Interviewer: The target is a phosphoribosyltransferase domain-containing protein from Bacillota.

Target sequence: MKGLVAEMAKRAVRLVSGENIACVCCGAELFSDKYFCERCLDSLPFNAGYICDKCGRAIADDYPVCPECKAHMPDFTTARSAFVYSGEIVRLIKEFKTGEKYLADAFADRMFPILLSQFRGVDMLAFVPMTQSAEKARGYNQAELLANVLSQRCGIPLERELLVKTRETAEQKDLSAAERAKNLQGSIRVHERAVCRGKNIVLIDDVMTTGATASVAAKAILRAGALRVYVLTVASVPERSQNI

Starting minibinder: MRERVRRLLEEIGELSPEEREAFASLPERARRYVEEGEFEDDPAELRETARYLELMLELVKAERRRRRRRR

Predicted starting complex, target first:
Amino acid sequence: MKGLVAEMAKRAVRLVSGENIACVCCGAELFSDKYFCERCLDSLPFNAGYICDKCGRAIADDYPVCPECKAHMPDFTTARSAFVYSGEIVRLIKEFKTGEKYLADAFADRMFPILLSQFRGVDMLAFVPMTQSAEKARGYNQAELLANVLSQRCGIPLERELLVKTRETAEQKDLSAAERAKNLQGSIRVHERAVCRGKNIVLIDDVMTTGATASVAAKAILRAGALRVYVLTVASVPERSQNI
Amino acid sequence: MRERVRRLLEEIGELSPEEREAFASLPERARRYVEEGEFEDDPAELRETARYLELMLELVKAERRRRRRRR
């Protein structure tokens, strides 16, 4: 009887923590890494090249700040991403958005070392909100899943209700980046009961494109009295140095 | 495994004080390994700790290279 209860508790911990037996990218046998086989590790687009010091997006050459950030400096302190939004990461993020929630663990595994090493004095985690209609349609917020896994692993508190979207933005896919930023102004605010004054906060999201949404969220948090706002994403789109 | 972690701890000890500060934010169990040098009998936890230390070391080194290029 006593050994059975202890074994059931161990099984519950393993179920919650989720032991993976196959590469989440290609399904191959795992050897050294918990989520990715060696072949996928060699080919995954880790964000390890030149990056913008401000937004963390990959850039073509070794400049401190990318042209886009120079032109429109984001309000967040610093942003970093584990991957470049390319190759197999695009597919995996699409699967994450369509119901493959277990990918949160694999993504968070690569975000966690960045969270600990690239930001200073982090007091709390938060996540970029989605509209209530989008969350109801999908059943979850990807950014919230990531933030929850990170919070549980590192013990940094997660403030689930820090940010609220004040207006619907469901038609944004037909807008340019500049038009999206304009519509986002004033659409995100700090919840009236949230406590962020004097805090260093990390905003979690799945993908950063231009950083416009993260910048709007960071501005709201800073105006509420926060000291610093960092951003951490699974992936970011390379800063445009090519056509279109 | 214990030798792998010992080598990682030595390499961390050779970092600058600023660089080492990143490791002070580790979860309590991983921090205990770094600060006290003691290893528990849980091989899976020891393996996970070593992997995180390796990943963090690579990130610290990458940031060091970026800072040097800016100068």

Designer: Every structure here is modelled and every binding outcome is predicted from those models, with nothing measured.

Interviewer: What happens on changing the binder's methionine 56 to leucine?

Designer: Predicted affinity decreases. Met56, in helix 3, rests against the target's Pro113, Leu116 and Ser117. The shorter, branched leucine may fit less well in this version of the binder, but the variant cannot be placed reliably. The starting sequence remains the working design.

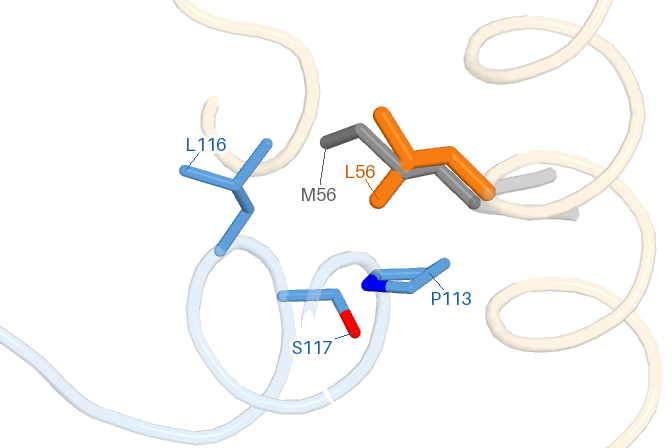
Methionine 56 to leucine, with the old side chain gray, the new one orange, and target residues Pro113, Leu116 and Ser117 blue. Each close-up shows one of several predicted models, with close polar atoms joined by dashes; the discussion ignores those that don't recur across predictions.

Interviewer: How about glutamate 48 to glutamine with arginine 69 to valine?

Designer: These helix 3 mutations are predicted to destabilize the complex greatly, and are dropped. Binder Glu48 grazes target Lys34, while binder Arg69 forms a salt bridge with target Asp62, which valine cannot do. No dependable binding mode emerges, and the blame cannot be assigned to either mutation alone.

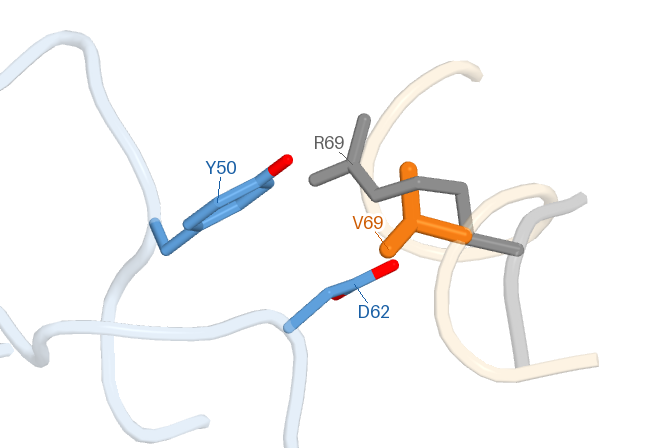
Arginine 69 to valine, overlaid on the earlier pose, with target Tyr50 and Asp62.

Interviewer: And arginine 51 to isoleucine?

Designer: That is expected to hurt badly, so arginine stays. Arg51, on helix 3, pairs with the target's Asp109. The variant's placement is uncertain, but losing a long, positive side chain beside that acid is a plausible cause.

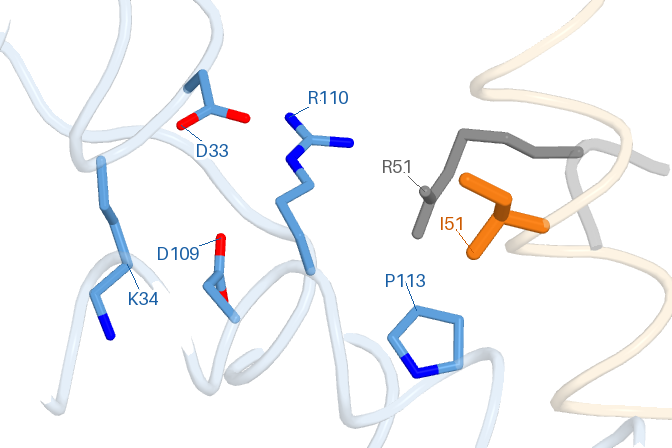
Arginine 51 to isoleucine, with target Asp33, Lys34, Asp109, Arg110 and Pro113.

Interviewer: What does methionine 56 to tryptophan do?

Designer: It is predicted to diminish binding sharply, leaving no trustworthy pose, and is not kept. The rigid indole may be too bulky for the spot methionine occupies against target Pro113, Leu116 and Ser117.

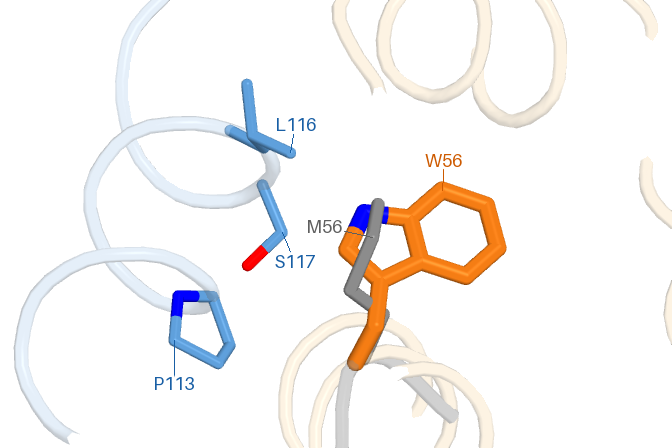
Methionine 56 to tryptophan, with target Pro113, Leu116 and Ser117.

Interviewer: What about tyrosine 52 to glutamate plus alanine 62 to arginine?

Designer: Predicted affinity decreases, so the working design is unchanged. In helix 3, Ala62 has no lasting contact, but Tyr52 lies against target Phe112 and Pro113 and hydrogen bonds to Asp109 and Arg153. Glutamate would give up the ring and bring a negative charge near Asp109. That is only an inference, since two residues change and the new arrangement is unresolved.

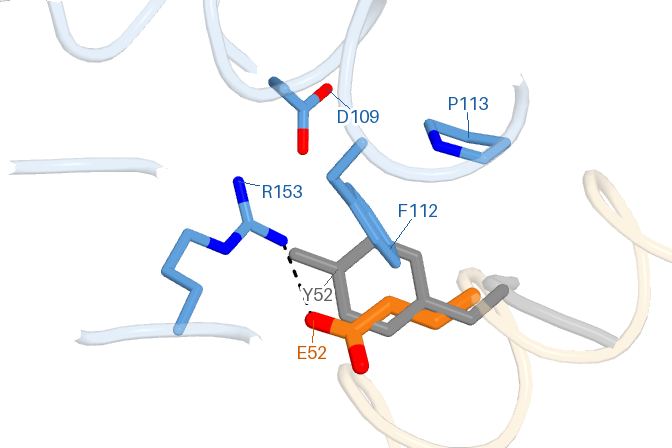
Tyrosine 52 to glutamate, with target Asp109, Phe112, Pro113 and Arg153.

Interviewer: And proline 27 to alanine?

Designer: This mutation is expected to help, and the variant becomes the working design. Pro27, in helix 2, touches target Phe112, whereas alanine has no consistent partner. The contacts don't explain the gain, though alanine generally suits a helix better.

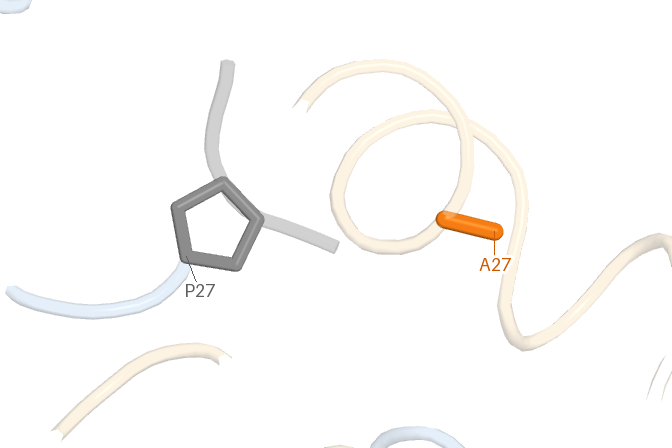
Proline 27 to alanine, with the old binder overlaid on the new pose and no target residue close enough to draw.

Interviewer: How does leucine 59 to tyrosine fare?

Designer: Predicted affinity increases greatly, so it joins the working design. On helix 3, tyrosine keeps leucine's packing against target Pro113 and Ile114 and adds a hydrogen bond to Gln118. A ring with a polar tip seems suited to this nonpolar patch and its polar edge.

The binder also shifts. Its Arg51 reaches target Asp33, hydrogen bonding to the backbone, and exchanges one positive target neighbour, Arg110, for another, Arg153. Its Tyr52 lets go of target Asp109 and Pro113. The gain may therefore reflect the whole rearrangement.

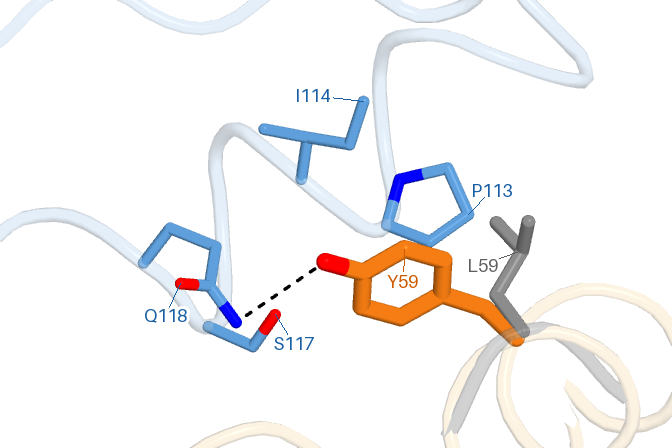
Leucine 59 to tyrosine, with the old binder overlaid on the new pose, beside target Pro113, Ile114, Ser117 and Gln118.

Interviewer: What comes of tyrosine 52 to methionine together with methionine 56 to leucine?

Designer: The pair is predicted to stabilize the complex, and both are kept. Binder Met52 sits against target Phe112 and Arg153 as tyrosine does, without the hydrogen bond to Arg153. Binder Leu56 retains target Pro113 and Leu116 but drops methionine's contact with Phe112. Elsewhere, binder Arg66 gains a hydrogen bond to the backbone of target Gly49, and binder Tyr59 loses its bond to Gln118.

Leu56 alone is unfavorable in the starting design, so either its new surroundings suit it or Met52 outweighs its cost.

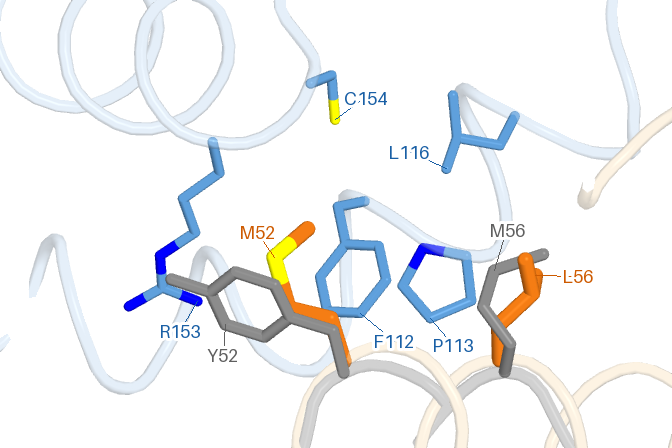
Tyrosine 52 to methionine and methionine 56 to leucine, with target Phe112, Pro113, Leu116, Arg153 and Cys154.

Interviewer: And aspartate 41 to phenylalanine with arginine 47 to glutamate?

Designer: Predicted affinity holds about level, and neither is kept. Loop position 41 has no steady contact either way, and position 47 in helix 3 loses a faint touch on target Gly18. Binder Arg4 and Arg51 lose contacts with target Asp33, while binder Arg51 and Glu63 settle against target Lys34 and Gln118, respectively. These changes may offset one another.

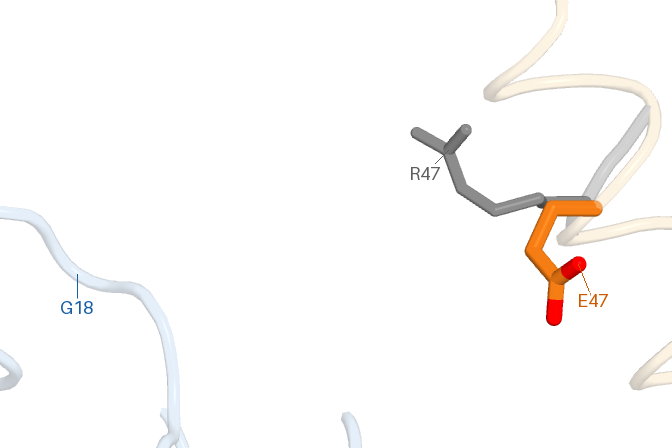
Arginine 47 to glutamate, with target Gly18.

Interviewer: What about serine 16 to threonine and leucine 53 to methionine?

Designer: They are expected to make little difference, so the working design stands. Neither loop position 16 nor position 53 in helix 3 engages the target steadily, before or after.

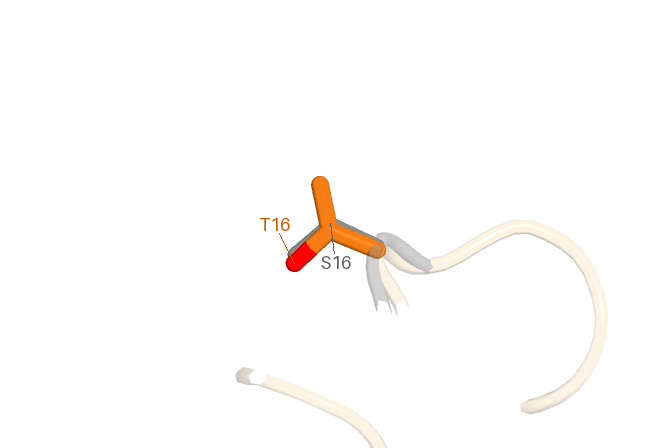
Serine 16 to threonine, with no target residue close enough to draw.

Interviewer: How about glutamate 58 to aspartate?

Designer: Binding is predicted to stay much the same, and Glu58 remains. The shorter side chain loses the salt bridge from helix 3 to target Lys34, suggesting that this pairing contributes little.

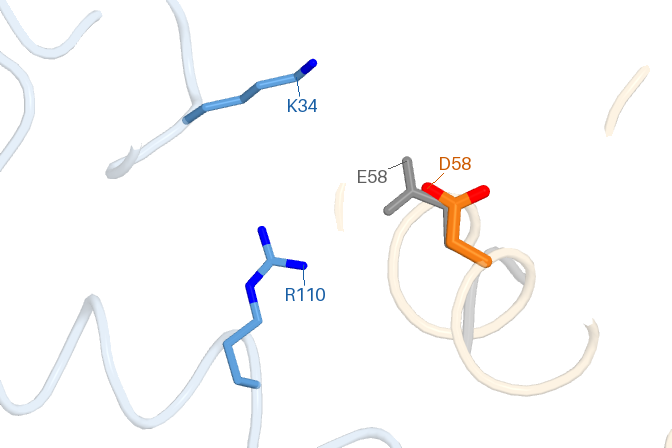
Glutamate 58 to aspartate, with target Lys34 and Arg110.

Interviewer: And serine 25 to glycine?

Designer: Predicted affinity hardly moves, so serine stays. Glycine gives up a glancing contact between helix 2 and target Cys154, and binder Arg4 loses its salt bridge to target Asp33. Neither appears essential.

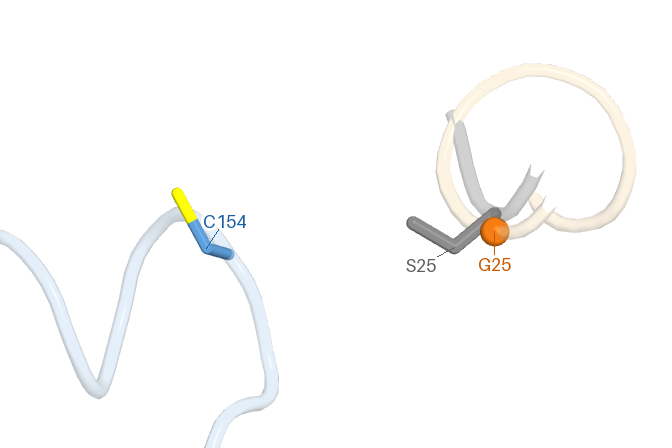
Serine 25 to glycine, with target Cys154.

Interviewer: What if serine 25 to glycine comes with glutamate 63 to aspartate?

Designer: The combination is expected neither to help nor to hurt, and is set aside. The brush with target Cys154 again disappears. In helix 3, Asp63 hydrogen bonds to target Gln118, which glutamate only skims, while binder Arg66 loses its bond to target Gly49.

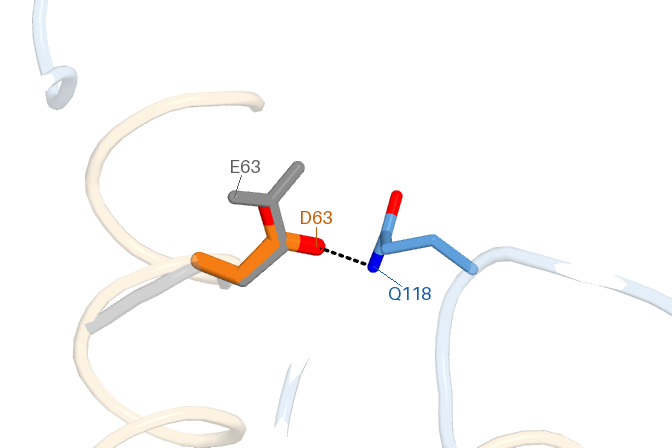
Glutamate 63 to aspartate in the paired variant, with target Gln118.

Interviewer: What does leucine 56 to arginine do?

Designer: It is predicted to destabilize the complex severely, so leucine stays. Binder Leu56 nestles against target Pro113 and Leu116, nonpolar residues that probably accommodate a long, charged side chain poorly. The variant has no reliable placement to confirm this.

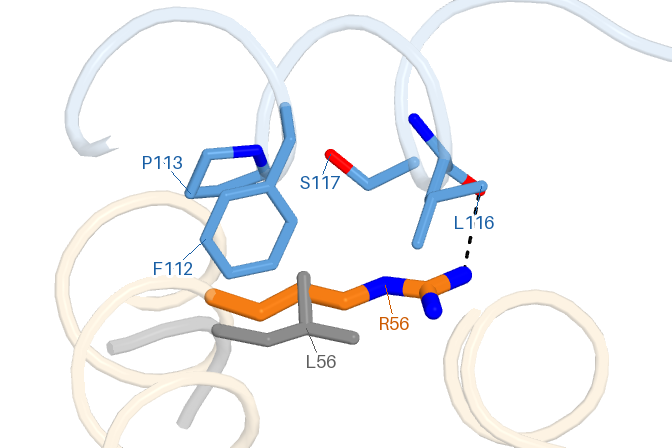
Leucine 56 to arginine, with target Phe112, Pro113, Leu116 and Ser117.

Interviewer: And glutamate 63 to aspartate alone?

Designer: Predicted affinity is essentially unchanged, and the working design keeps glutamate. Binder Asp63 again gains a hydrogen bond to target Gln118 while binder Arg66 loses its bond to the backbone of target Gly49, possibly an even trade. Because the exchange occurs without the mutation at position 25, it can be traced to Asp63.

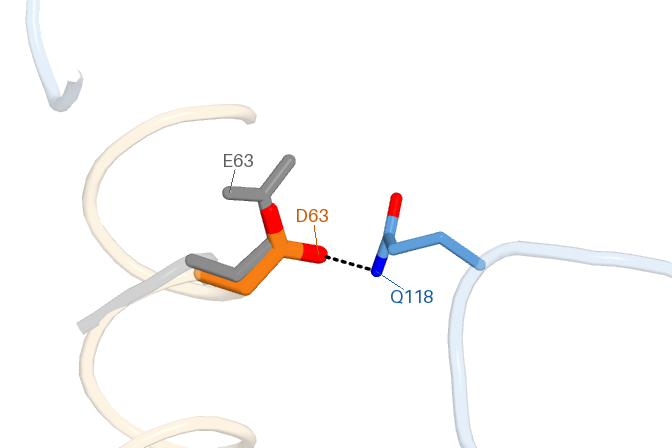
Glutamate 63 to aspartate, with target Gln118.

Interviewer: Which design is best overall?

Designer: The one carrying proline 27 to alanine, tyrosine 52 to methionine, methionine 56 to leucine and leucine 59 to tyrosine. Its predicted affinity is far above the start's, and its interface is modelled with confidence.

Final sequence: MRERVRRLLEEIGELSPEEREAFASLAERARRYVEEGEFEDDPAELRETARMLELLLEYVKAERRRRRRRR

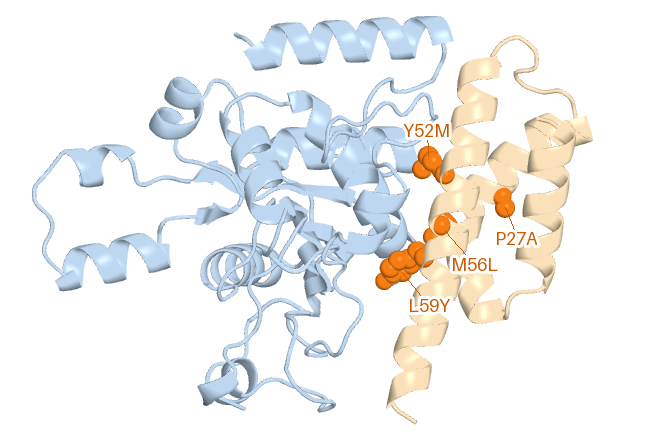
The whole final complex, with the target pale blue, the binder pale orange and side chains that differ from the start as orange spheres.

Interviewer: What does this target want from a binder?

Designer: The predictions favor a helix presenting nonpolar side chains to target Phe112, Pro113, Ile114 and Leu116. Binder Met52, Leu55, Leu56 and Tyr59 supply them, with tyrosine at 59 giving the clearest single gain. In helix 2, alanine is preferred to proline at 27.

Around that core, binder Arg51 pairs with target Asp109, binder Glu48 with target Arg14 and Arg153, and binder Arg70 with target Asp62. Binder Arg66 and Arg69 hydrogen bond to the target's backbone.

The predictions favor a medium-sized nonpolar residue at binder position 56 and disfavor tryptophan or arginine there. They also argue against isoleucine at 51, Gln48 combined with Val69, and Glu52 combined with Arg62.